# Nanobody edits against a Nonomuraea TetR-family regulator

The target, a TetR-family transcriptional regulator from Nonomuraea, or possibly one domain of it: MVPGLREELFEGMWQGVLAGGYAEGARWIAEQRELGRVQTGDPEATAAVLLSSLTYYPLLRLLIGHTPGDLEPERFLAAWVEHAAVTLGLPPAARP

The starting nanobody: EVQLVESGGGLVQAGGSLRLSCVASGITYGLVFFAWYRQPPGNERDWVATILPFSTSYADSVKGRFTVSRDNAKNTLYLQMNSLEPEDTATYYCWDLFRQIWGQGTLVTVSS

The site was largely helical. The binder's CDR2 reached hydrophobic target residues around W28, L50 and W80, its CDR3 lay against target Y57, P58 and F76, and its CDR1 touched target M13, L54 and L77. Residues are numbered sequentially along each chain, without an antibody scheme. Nothing was tested at the bench: all structures and effects on binding are computed.

## CDR2 and the edge of CDR1

The first variant was F54P, at a binder residue that packed against target W28, I29, L50, W80 and L88. Predicted binding was weaker, and the variant could not be placed reliably. Proline probably left this hydrophobic pocket underfilled, and may also have strained the loop.

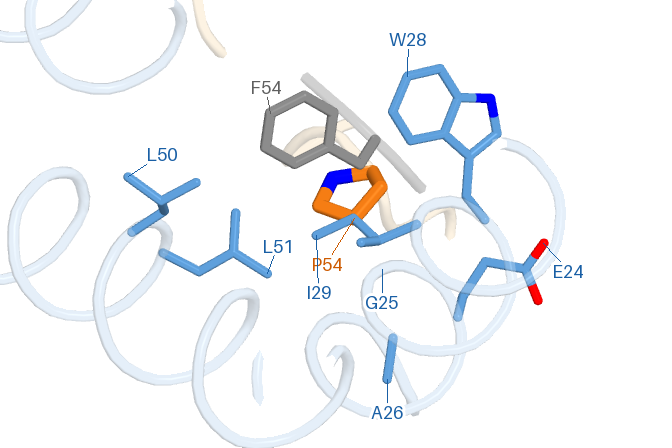
F54P overlaid on the earlier pose near target W28, I29 and L50, with the old side chain gray, the new one orange and target residues blue. Here and below, any dashes link polar atoms that lie close in one sampled model; a bond that most other predictions lack is treated as absent in the text.

T28I changed a CDR1 threonine that only grazed target E74. Predicted affinity held steady. Isoleucine made equally little contact, suggesting that this position was too peripheral to benefit from a greasier side chain.

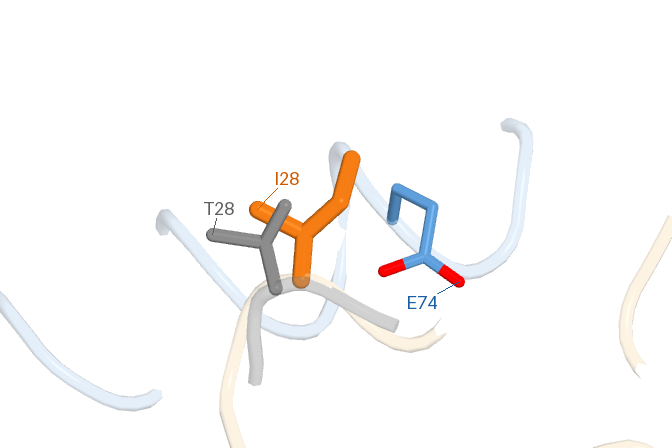
T28I beside target E74.

In CDR2, L52I altered a leucine resting on target G21 and L51. The variant was a comparable predicted binder. Isoleucine touched target V17 instead, and binder S55 gained a hydrogen bond to target E24 while binder F54 lost target L50. These exchanges may have cancelled out, and the starting sequence remained the working design.

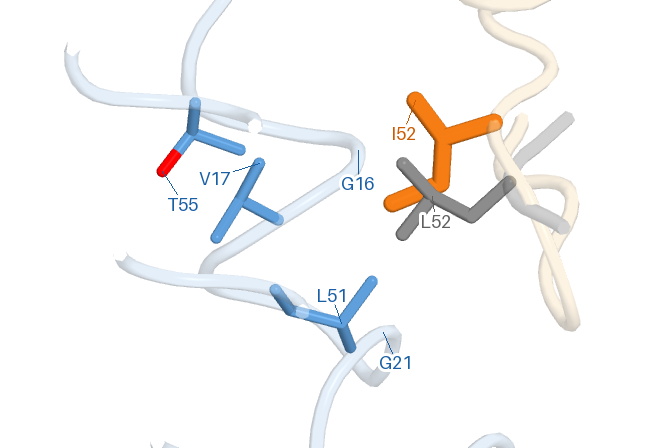
L52I among target V17, G21 and L51.

## The CDR3 ring and the glycine-rich surface

Binder F98 sat among target L54, Y57, P58, P73, F76 and L77. Enlarging it with F98W was expected to hurt. No dependable pose emerged, plausibly because the double ring was too bulky for so enclosed a site.

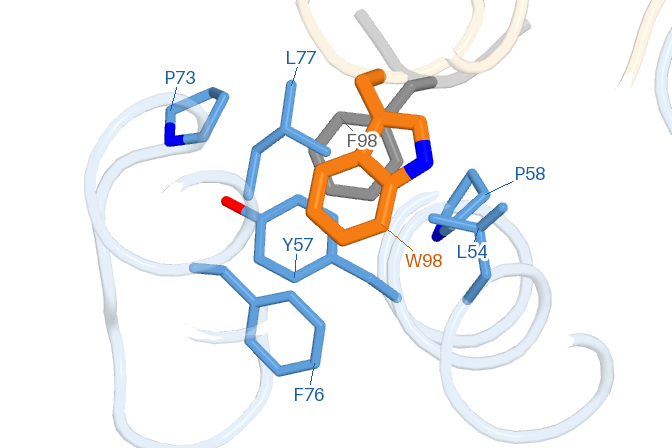
F98W with target L54, Y57, P58, P73, F76 and L77.

S55D replaced a CDR2 serine that hydrogen-bonded to the backbone of target G21 and lay against target E24. Predicted affinity fell, and the binding geometry was left uncertain. Aspartate lacks serine's hydroxyl donor and would put a negative charge beside the glutamate, either of which could explain the loss.

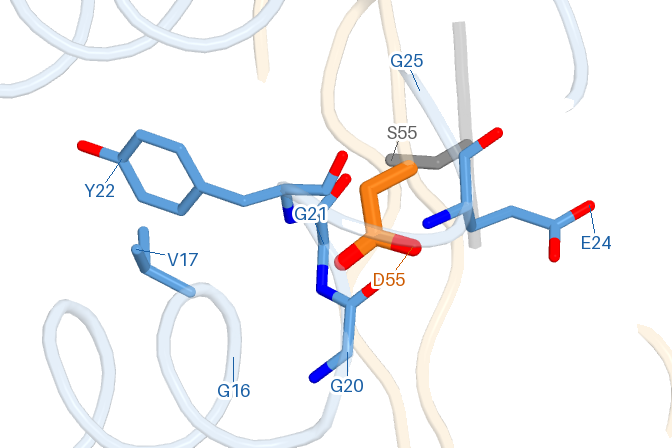
S55D superimposed on the earlier pose beside target G21 and E24.

The CDR1 edit F33I removed a ring that touched target M13, L54, T55 and P58. Predicted binding was essentially unchanged. Isoleucine retained target L54 and T55, while binder L97 picked up target P58, perhaps compensating for the smaller side chain.

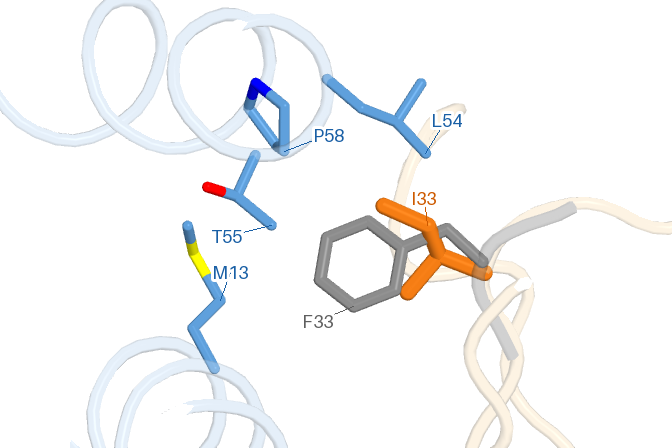
F33I near target M13, L54, T55 and P58.

Binder S57 hydrogen-bonded to the backbone of target G16 and G21 before the edit S57W. Predicted affinity stayed about level. Tryptophan kept a bond to target G16 and lay over target G16 and G20. Glycines leave a flat surface for a ring, and this packing may have offset the lost bond.

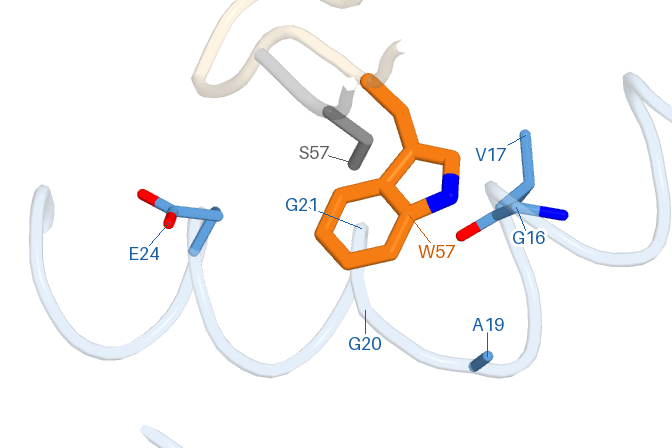
S57W over target G16, G20 and G21.

P53Q exchanged a CDR2 proline that packed on target L54 and W80. This made a poorer predicted binder, with no trustworthy pose. A flexible, polar glutamine probably suited those hydrophobic neighbours badly and gave up proline's restraint on the loop. None of these edits was carried forward.

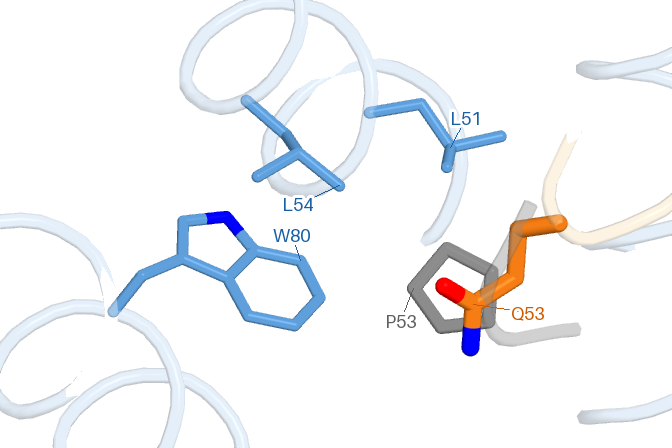
P53Q near target L51, L54 and W80.

## The patches around target M13 and L77

In CDR3, L97F changed a leucine whose only packing partner was target M13. Predicted binding was much stronger, and the variant became the working design. Phenylalanine touched target G12, M13 and P58, so the larger, flat side chain apparently bridged surfaces that leucine had not spanned. Elsewhere, binder V32, L52 and R99 gained contacts with target L54, V17 and P73 respectively, while binder Y29 lost target L77.

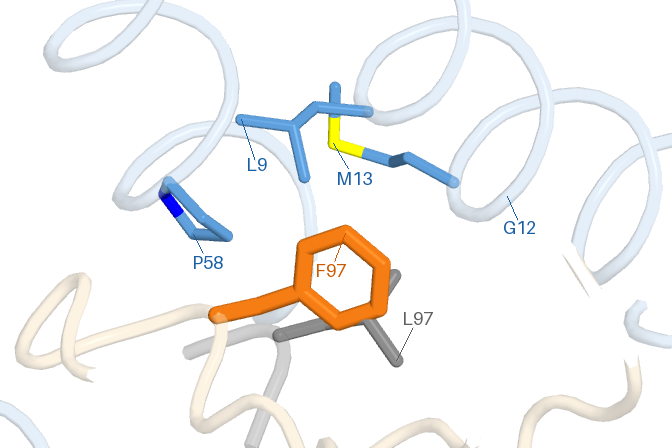
L97F among target L9, G12, M13 and P58.

Y29E followed, at a CDR1 tyrosine that now packed only on target A78. Predicted affinity rose, and the edit joined L97F in the working design. Glutamate lay against target L77 with no salt bridge, so the contacts do not readily explain the gain. Shedding a bulky ring may have let the binder settle differently.

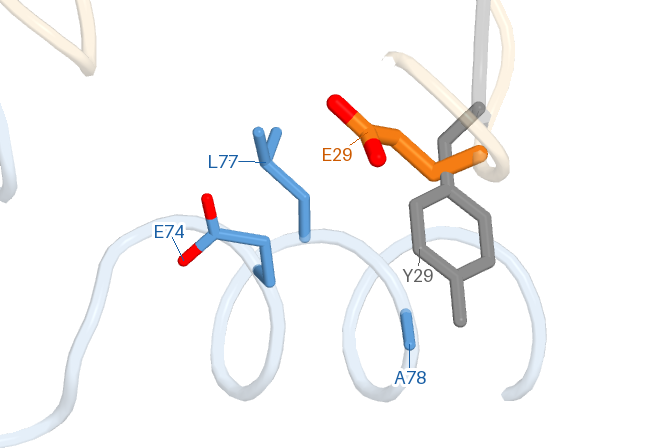
Y29E near target E74, L77 and A78.

E29W then swapped that glutamate, with its contact to target L77, for tryptophan. The edit was expected to hurt. The ring reached target L77, A78, V81, R95 and P96, but across the interface binder F33 lost target W14, binder Y37 lost target F10 and binder W47 lost target M13. Extra local packing may have come at the expense of the overall fit, consistent with tyrosine also faring worse than glutamate.

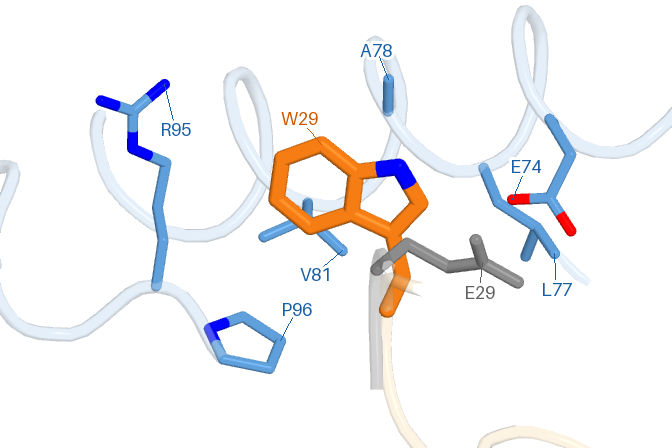
E29W with target L77, A78, V81, R95 and P96.

F97Y added a hydroxyl to the binder ring that, in the working design, touched target F10, M13 and P58. Predicted binding weakened. Tyrosine kept target M13 and P58 but lost F10, and binder F33, Y37 and W47 shed the same contacts as with E29W. The hydroxyl gained no hydrogen bond to the target and probably fitted this nonpolar patch poorly. The working design kept E29 and F97.

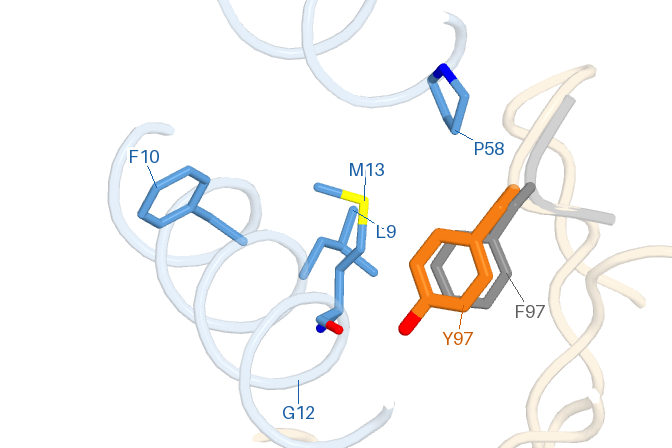
F97Y near target F10, M13 and P58.

## The aromatic pockets and the CDR2 backbone

F54R introduced a charge where the binder's phenylalanine packed on target W28, L50, L51, W80 and L88. Predicted affinity fell sharply, and no convincing pose was found. Burying arginine among these residues would be costly. Together with F54P, this suggested that the pocket needed both bulk and hydrophobicity.

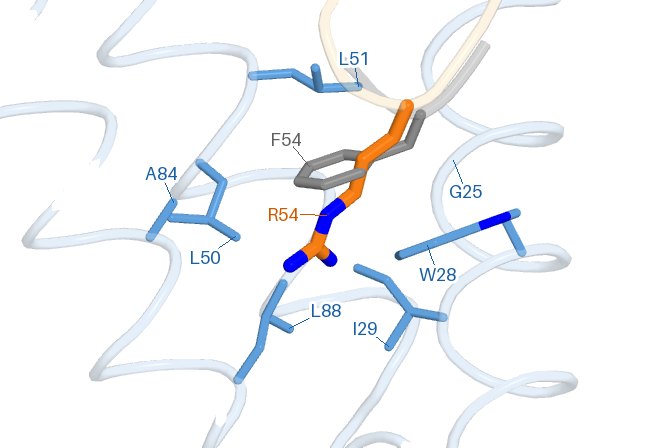
F54R laid onto the earlier pose near target W28, L50, L51 and L88.

F98Y modified the CDR3 ring enclosed by target L54, Y57, P58, P73, F76 and L77, at a residue whose backbone now also hydrogen-bonded to target R61. Predicted binding was much the same, and the edit was not kept. Tyrosine preserved those contacts and added a hydrogen bond to the backbone of target L54. Unlike at binder position 97, the hydroxyl found a partner, which may have just repaid the cost of burying it.

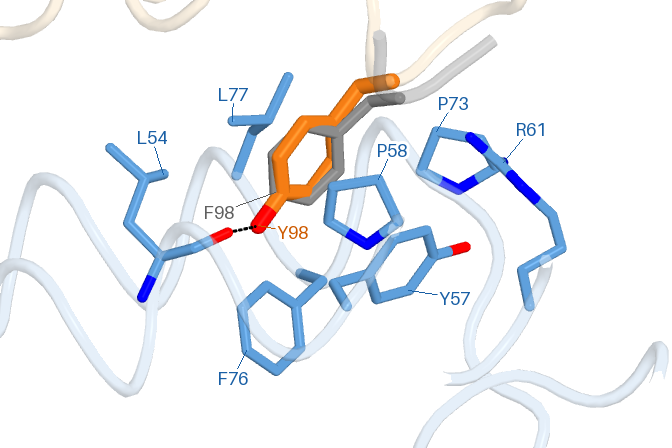
F98Y with target L54, Y57, P58, R61 and F76.

F98W was tried again in the same pocket, this time alongside E29 and F97. The variant was a far poorer predicted binder. Tryptophan kept the phenylalanine's partners, yet the contacts of binder F33, Y37 and W47 with target W14, F10 and M13 disappeared. Since tyrosine was tolerated and tryptophan hurt in both backgrounds, size or shape was the likely problem, perhaps shifting the whole nanobody.

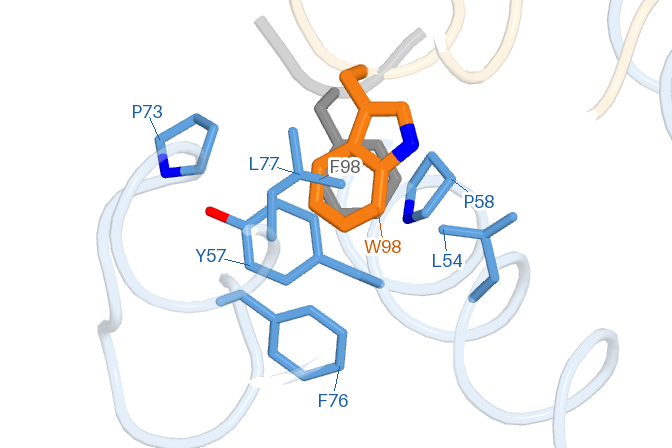
F98W among target L54, Y57, P58, P73, F76 and L77.

T56S trimmed a CDR2 threonine that hydrogen-bonded to target E24 through its own backbone. Predicted affinity barely moved. Serine kept the bond, as expected for a contact that did not involve the side chain, and the edit was not retained.

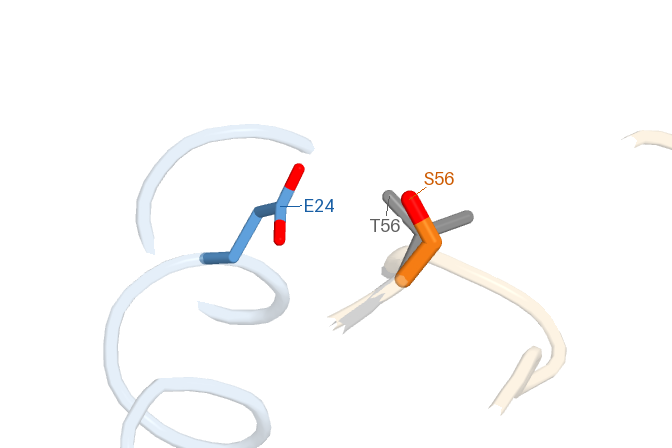
T56S beside target E24.

## What the target wants

The best design carried L97F and Y29E. Its predicted binding was much stronger than that of the start, although confidence in its modelled interface was only moderate.

Its sequence: EVQLVESGGGLVQAGGSLRLSCVASGITEGLVFFAWYRQPPGNERDWVATILPFSTSYADSVKGRFTVSRDNAKNTLYLQMNSLEPEDTATYYCWDFFRQIWGQGTLVTVSS

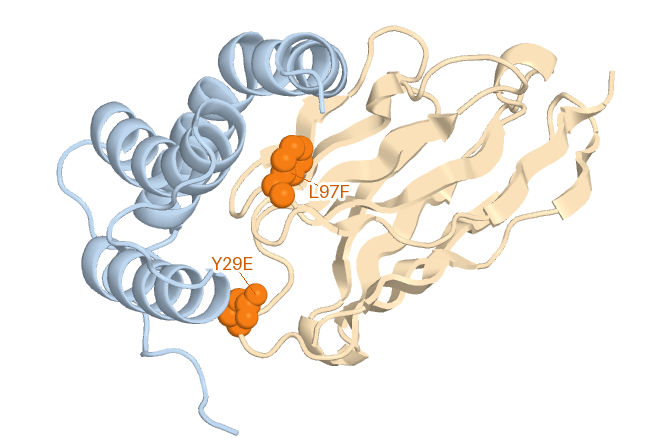
The final complex, with the target pale blue, the binder pale orange and the side chains at binder positions 29 and 97 as orange spheres.

The predictions favored three aromatic anchors on the binder: F54 in the pocket around target W28, L50 and W80; F97 across target F10, M13 and P58; and F98, or equally tyrosine, among target Y57, F76 and L77. They supported keeping binder P53 against target L54 and W80, and the small, neutral S55 beside target G21 and E24. At binder position 29, glutamate was preferred to either aromatic residue tried. Binder positions 28, 33, 52, 56 and 57 each tolerated the one substitution tested, without a predicted gain.

The predictions argued against proline or arginine at binder position 54, glutamine at 53, aspartate at 55, tyrosine at 97 and tryptophan at 29 or 98. Overall, they favored well-fitted hydrophobic rings that left the packing around target F10, M13 and W14 intact.